# Shaping a nanobody against an SprT-like protein

The target is an SprT-like domain-containing protein from Nitrospirales, or possibly one domain of it: MPFGYYHQLNAKAKRIYRASDKVSDFQLPNVSVVRPVLRKIFEALQAESHLRTQKWTQRLLNRLTSQLHIRPIRFELLDIRPSNPRMELYGLYYPMEGRRIPRIQVWMRTAKRHQVVAFRTFLRTLLHELCHHLDYDCLGLKDSFHTKGFYGREASLASQVLSLVDTASWGTGHSSKMGKRKRKI

The starting binder is a 124-residue nanobody: QVQLQESGGGLVQAGGSLRLSCAASGRLSDIFIMGWFRQAPGKEREFVAAVFWSVGTTYYADSVKGRFTISRDNAKNTVFLQMNSLKPEDTAVYYCAGLDLPEDIDSPDDVKYWGKGTQVTVSS

In silico complex, binder last:
């Protein structure tokens, strides 16, 4: 059953939507090769380093696009999420346009408090935008809609990538101040 | 840290063909796109063709589309330009180009590594 906006799409867009909905998961050929890069991104975000976050996130995308044999994506780390009273913008994907190569933009800091985004949120945002790229370069779609299939593929990718994450083990530095995060039992 | 070496240039009659080669060596991990640019006397360096190294997708300038073919041999780190139906207007120095992740594939300003160039002269 499609989302409500499906009924307002023209016939071409409806065909694209239905093709997207037929594919509910996505398997990476060798997800384990990205584990060291994920740790570097975690450390970069912990250090609040824009430069290192940019570098290692680009490396992650390069490894993913190379193993999939698809076009590379230029990663652009931006600072503070844009917002208006109704919404806050987490990330964007731009497909190949003429001679301009594909791009993913993700913002490093929240709109109101300017806090560096949580590592898992950063990854989920990145994988969401990557799913748009996969719609073009793996599924051969002419446009990329948010379909149930799209979200199934996003969940499939997040499950695979996040299975490699062990932030408890990675966060071994000394801290004289206890974290603010409350544990729920 | 990347070196690009072109070969295959020369003199050819209009309507003829040439095949250019470009061998890449050094640290190739930051090259995702290979291409060809050319510069005629008194003109700016202009885009000819590019290939995405991993996937093999190609792009061409309108002026060469249908006549030129870019290809690559990943095992030999080599890119080729097959030039058919050559015209006097194709006379230029042809430069191999290595691109990291450019903003635009057709901008000379976004090229990270240039070859030395090879002369192609098409006589009428």
């Amino acid at each position: 059953m499609p989302f409500g906006y499906y009924h307002q799409l023209n016939a071409k867009a409806k065909r694209i939507y239905r093709a997207s909905d037929k594919v509910s998961d996505f398997q990476l050929p060798n997800v384990s090769v990205v584990r060291p890069v994920l740790r570097k991104i975690f450390e970069a975000l912990q250090a609040e380093s824009h430069l290192r976050t940019q570098k290692w996130t680009q490396r992650l995308l390069n490894r993913l696009t190379s193993q999939l044999h698809i076009r590379p994506i230029r990663f652009e780390l931006l600072d503070i999420r844009p917002s208006n009273p109704r919404m806050e913008l987490y990330g964007l994907y731009y497909p190949m346009e003429g001679r301009r190569i594909p791009r993913i933009q993700v913002w490093m800091r929240t709109a109101k408090r300017h806090q560096v985004v949580a590592f898992r949120t950063f990854l989920r945002t990145l994988l969401h935008e990557l799913c748009h790229h996969l719609d073009y370069d793996c599924l051969g779609l002419k446009d990329s809609f948010h379909t149930k299939g799209f979200y199934g593929r996003e969940a499939s990718l997040a499950s695979q990538v996040l299975s490699l994450v062990d932030t408890a083990s990675w966060g071994t530095g000394h801290s004289s101040k206890m974290g603010k995060r409350k544990r729920k039992i | 840290q990347v070196q690009l070496q072109e070969s295959g240039g020369g003199l050819v009659q209009a309507g003829g063909s040439l095949r250019l080669s470009c061998a890449a060596s050094g640290r190739l991990s930051d090259i995702f796109i290979m291409g060809w640019f050319r510069q005629a006397p008194g003109k700016e360096r202009e885009f000819v063709a590019a290939v995405f190294w991993s996937v093999g997708t190609t792009y061409y300038a309108d002026s060469v589309k249908g006549r030129f073919t870019i290809s690559r041999d990943n095992a030999k780190n080599t890119v080729f330009l097959q030039m058919n139906s050559l015209k006097p207007e194709d006379t230029a120095v042809y430069y191999c180009a290595g691109l990291d992740l450019p903003e635009d594939i057709d901008s000379p300003d976004d090229v990270k590594y240039w070859g030395k160039g090879t002369q192609v002269t098409v006589s009428s």

The site comprises the target's helical residues Q58, N62 and S66, the strand residue R74, and two loop stretches, H69 to I73 and M96 with G98 to I101. It mixes arginines with nonpolar side chains. Numbering runs sequentially along each chain, not by an antibody scheme.

Every structure and binding effect here is computed, and none is measured. Each round mutates the best design so far and is compared with it.

## Round 1: I31T and E103I

Q: The binder's I31, in CDR1, has no steady contact, while E103, in CDR3, shares a backbone hydrogen bond with target I101. Would I31T with E103I be a predicted gain or loss for binding?

A: A gain, and both mutations carry forward. T31 rests against target N62 and P72, which the binder's F32 gives up, and binder D30 now hydrogen-bonds to target S66. I103 keeps the backbone bond and lies along target R74 and R100. Arginines have nonpolar stems that may suit isoleucine, though neither mutation can be credited alone.

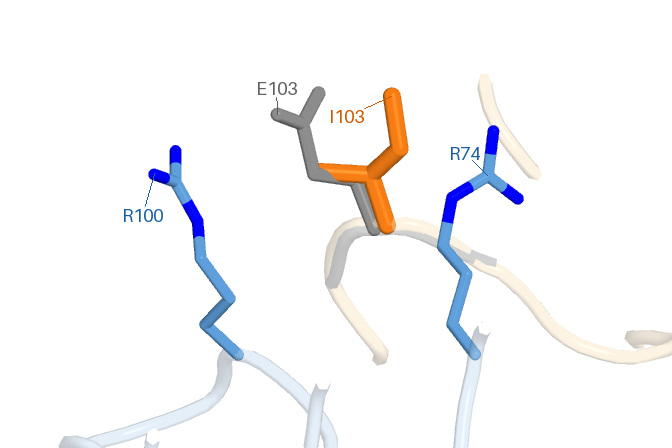
E103I beside target R74 and R100, with the old side chain gray, the new one orange and target residues blue. These views use one predicted model apiece and draw its polar contacts as dashes; the description keeps to bonds found in a majority of the models.

## Round 2: V55H and I103V

Q: The binder's V55, in CDR2, sits against target H69, I70 and R71, and I103 lies along R74 and R100. Could you advise whether V55H with I103V weakens or strengthens the modelled grip?

A: It weakens it greatly, leaving no reliable binding pose. There are no new contacts to inspect, but histidine may be too large and polar for valine's place.

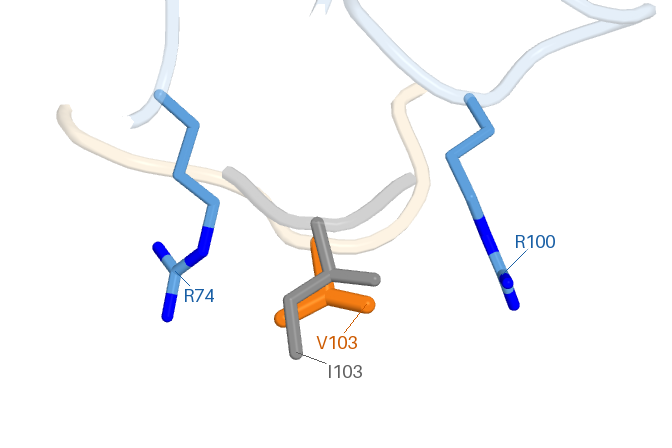
I103V overlaid on the earlier pose, near target R74 and R100.

## Round 3: V55G and L101F

Q: Binder V55 covers target H69 to R71. In CDR3, L101 touches target Q58 and P72, and its backbone hydrogen-bonds to R74. What's the likely effect of V55G with L101F?

A: Likely a large loss in binding, with no dependable placement on the target. Glycine removes valine's contact surface, and phenylalanine may crowd leucine's space. Either could be responsible.

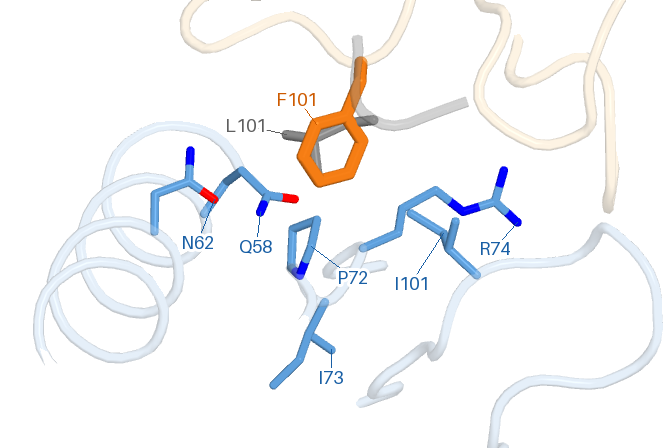
L101F among target Q58, N62, P72, I73, R74 and I101.

## Round 4: D30Y and D104I

Q: The binder's D30, in CDR1, hydrogen-bonds to target S66, and D104, in CDR3, forms a salt bridge with target R100. Would D30Y with D104I be a computed gain or loss?

A: A large loss, and the pose becomes uncertain. Both mutations remove negative charge facing an arginine-rich site, and isoleucine cannot form a salt bridge, which may explain the drop.

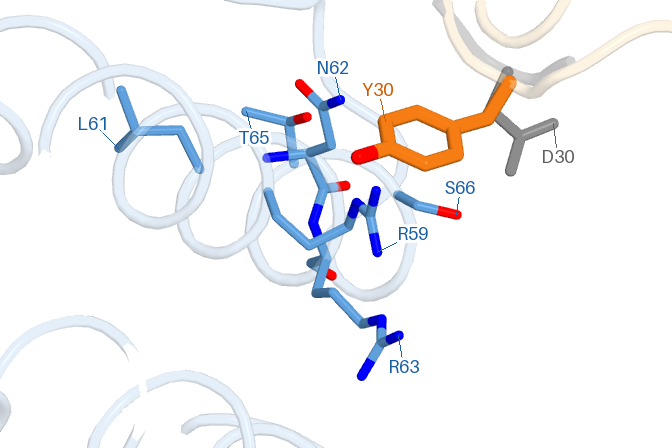
D30Y overlaid on the earlier pose, near target R59, N62, R63 and S66.

## Round 5: F32D, I105L and D106G

Q: Binder F32, in CDR1, now has no steady contact. In CDR3, I105 and D106 both lean on target R99, and I105 also bonds to it backbone to backbone. Do F32D, I105L and D106G weaken or strengthen the predicted grip?

A: They strengthen it greatly, and all three carry forward. L105 keeps its hold on R99 and also reaches target M96 and I101. G106 only grazes R99, and D32 makes no lasting contact. Elsewhere, binder L101 meets target I101, binder Y60 loses its backbone bond to R99, and D104's salt bridge moves from R100 to R99.

Leucine branches farther from the backbone than isoleucine, so it may fit this nonpolar patch better, while glycine may let the loop settle. Their separate contributions are unknown.

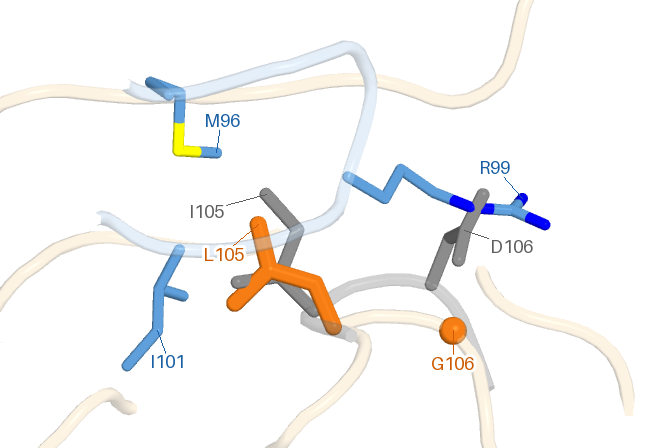
I105L and D106G beside target M96, R99 and I101.

## Round 6: I103M and G106F

Q: Binder I103 rests on target R74, and G106 just brushes R99. What's the likely effect of I103M with G106F?

A: Likely a large loss in binding, as no trustworthy pose emerges. Glycine permits backbone angles that other residues resist, so a bulky ring at 106 may distort CDR3.

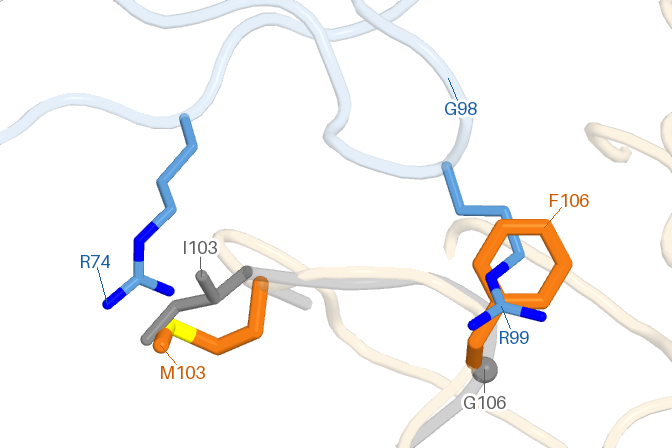
I103M and G106F overlaid on the earlier pose, near target R74, G98 and R99.

## Round 7: D30Y, P102N and G106R

Q: Binder D30 bonds to target S66, P102 in CDR3 touches target I101, and G106 skims R99. Would D30Y, P102N and G106R be a modelled gain or loss?

A: A large loss, without a credible complex. Replacing proline may loosen the loop, and arginine at 106 could repel target R99. Tyrosine may also fit poorly against the helix.

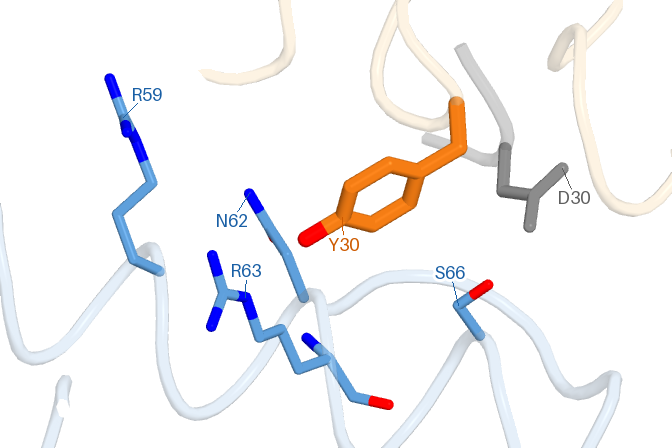
D30Y near target R59, N62, R63 and S66.

## Round 8: F52Y and I103V

Q: The binder's F52, in CDR2, lies against target R71 and P72, and I103 against R74. Could you tell me whether F52Y with I103V weakens or strengthens the expected grip?

A: It weakens it. Y52 and V103 keep the same partners, but CDR1 shifts: D30 leaves target S66, T31 leaves N62, and D32 meets P72. Losing those helix contacts may outweigh the new ones, though it is unclear how either mutation causes the shift.

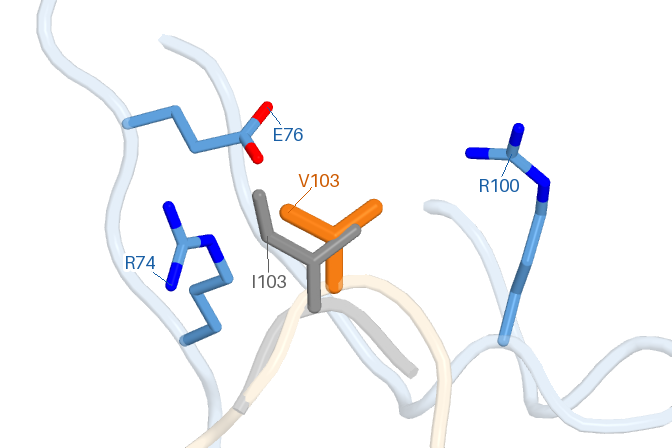
I103V beside target R74, E76 and R100.

## Round 9: S54D and L101F

Q: Binder S54, in CDR2, hydrogen-bonds to target H69, while L101 nestles among target Q58, P72 and I101. What's the likely effect of S54D with L101F?

A: Likely a large loss in binding, with the nanobody's position unresolved. L101F has now appeared in two steep losses, suggesting limited room there, although a new charge at 54 could also hurt.

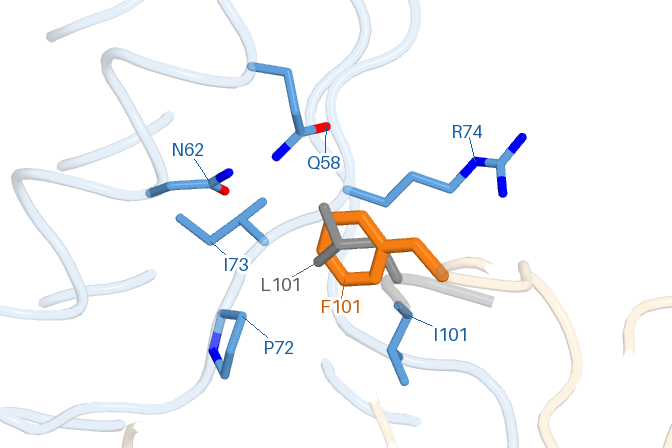
L101F surrounded by target Q58, N62, P72, I73, R74 and I101.

## Round 10: T31L, L105E and G106D

Q: Binder T31 touches target N62 and P72, L105 spans target M96, R99 and I101, and G106 grazes R99. Would T31L, L105E and G106D be a predicted gain or loss?

A: A large loss, with no convincing pose. Acids might seem natural partners for R99, but glutamate at 105 would put charge against methionine and isoleucine, a probable cost. The other two mutations may contribute.

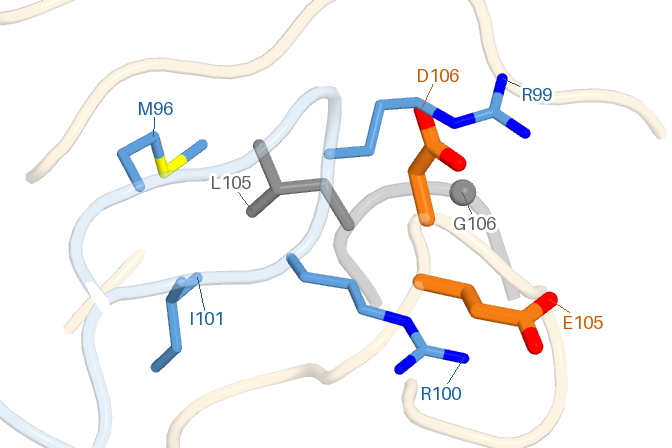
L105E and G106D overlaid on the earlier pose, near target M96, R99, R100 and I101.

## Round 11: F52Y and V55N

Q: Binder F52 and V55 together cover target H69 through P72. Do F52Y and V55N weaken or strengthen the computed grip?

A: They weaken it sharply, and the pose is unreliable. Both add polar groups to a nonpolar contact surface, where burial without a hydrogen-bond partner would be costly.

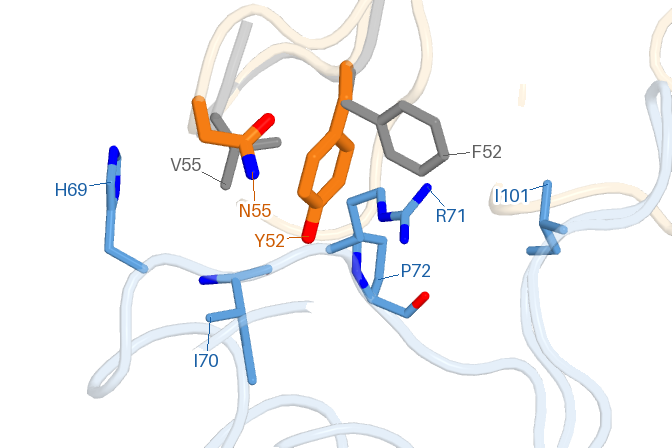
V55N and F52Y overlaid on the earlier pose, near target H69, I70, R71, P72 and I101.

## Round 12: D30S and S54L

Q: Binder D30 hydrogen-bonds to target S66, and S54 to target H69. What's the likely effect of D30S with S54L?

A: Likely no real change in binding, so neither is kept. S30 preserves the bond to S66, suggesting that it needs no charge. L54 trades its hydrogen bond for packing against S66 and H69, apparently a fair exchange.

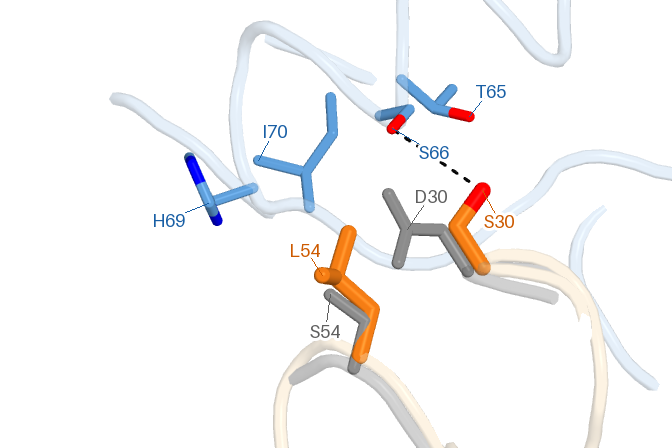
S54L and D30S beside target T65, S66, H69 and I70.

## Round 13: D30E, T31I and L99R

Q: Binder D30 and T31 touch target S66, N62 and P72, while binder L99, in CDR3, has no steady contact. Would D30E, T31I and L99R be an expected gain or loss for binding?

A: A large loss. None of the new residues holds a contact. Binder F52 gains target I101, but F47 loses target R99, P102 loses I101, and L105 loses M96. The larger CDR1 side chains may fit the helix poorly, and the added arginine may disturb CDR3.

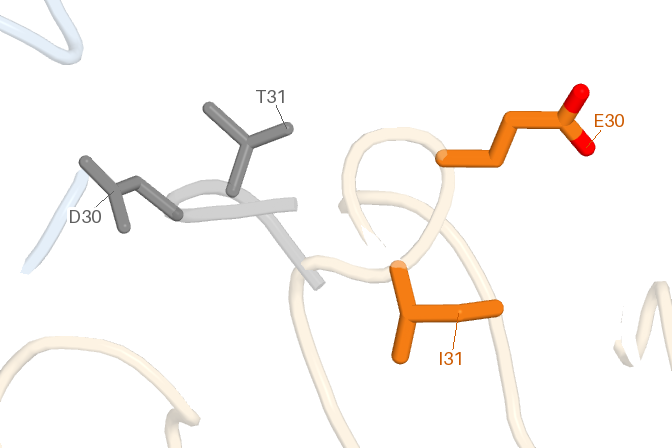
T31I and D30E, with the old binder laid onto the new pose and no target residue close enough to draw.

## Round 14: F52Y, I103L and D104R

Q: Binder F52 touches target R71 and P72, I103 touches R74, and D104 pairs with R99. Could you advise whether F52Y, I103L and D104R weaken or strengthen the predicted grip?

A: They weaken it greatly, and no pose can be trusted. D104R would turn a salt bridge into repulsion, a plausible cause, though every variant with F52Y has also lost ground.

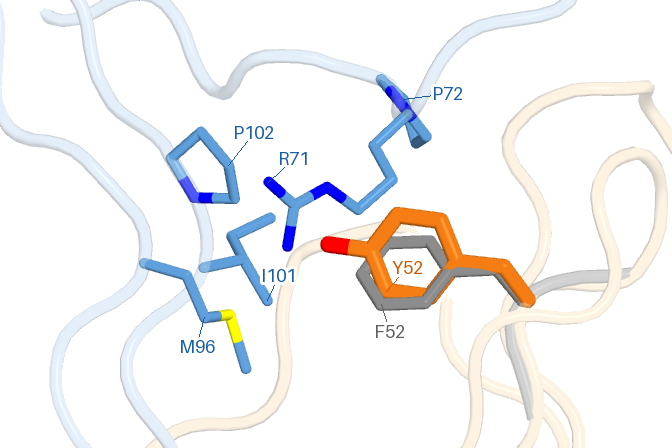
F52Y overlaid on the earlier pose, near target R71, P72, M96, I101 and P102.

## Round 15: T57S and I103G

Q: Binder T57, in CDR2, leans on target R71, and I103 on R74. What's the likely effect of T57S with I103G?

A: Likely no real change in binding, and neither is kept. S57 and G103 make only glancing contacts. Binder I33 and F52 pick up target I101, while P102 loses it and L105 loses M96. The interface seems able to adjust, so a side chain at 103 looks dispensable.

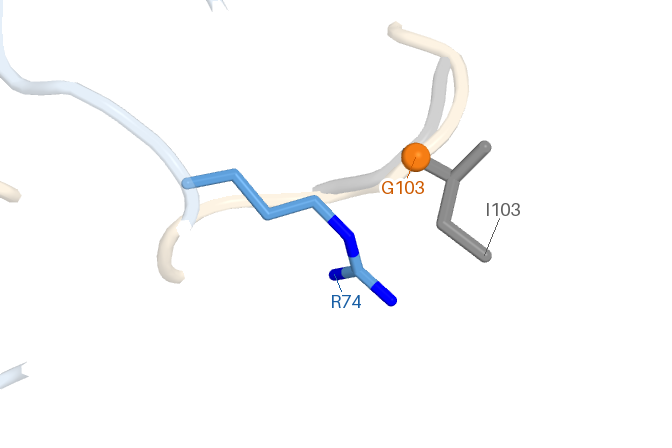
I103G beside target R74.

## The resulting design

The best design overall comes from round 5 and carries I31T, F32D, E103I, I105L and D106G. Its modelled interface is confident, and its predicted binding is far better than the start's.

Its sequence is: QVQLQESGGGLVQAGGSLRLSCAASGRLSDTDIMGWFRQAPGKEREFVAAVFWSVGTTYYADSVKGRFTISRDNAKNTVFLQMNSLKPEDTAVYYCAGLDLPIDLGSPDDVKYWGKGTQVTVSS

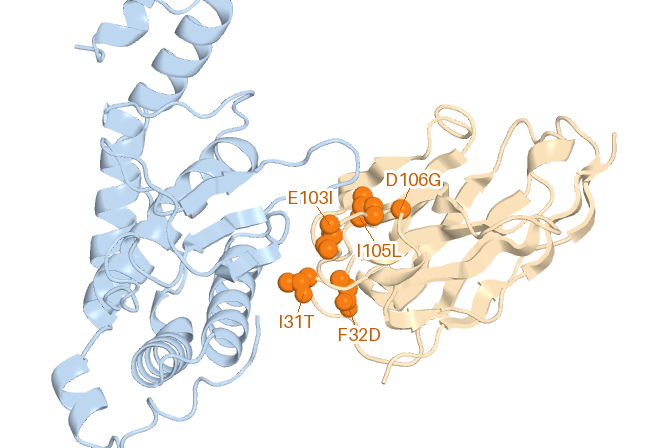
The whole final complex, with the target pale blue, the binder pale orange and side chains that differ from the start as orange spheres.

## What this target wants

The predictions favor nonpolar cover for the target's H69 to P72 loop, supplied by binder F52 and V55, with Y59 hydrogen-bonding to R71. In CDR3 they favor leucine at 101 against target Q58, P72 and I101, proline at 102, and leucine at 105 against target M96, R99 and I101. Backbone bonds from these leucines to target R74 and R99 help anchor the loop, alongside an acid at 104 and glycine at 106. At the target's helix, small polar residues suit binder positions 30 and 31. Positions 54, 57 and 103 allow some latitude.

Because mutations always came in groups, each preference is an inference. The predictions disfavor larger side chains at 30, 31, 101 and 106, tyrosine at 52, polar residues or glycine at 55, charge at 105, and added positive charge in CDR3 near the target's arginines.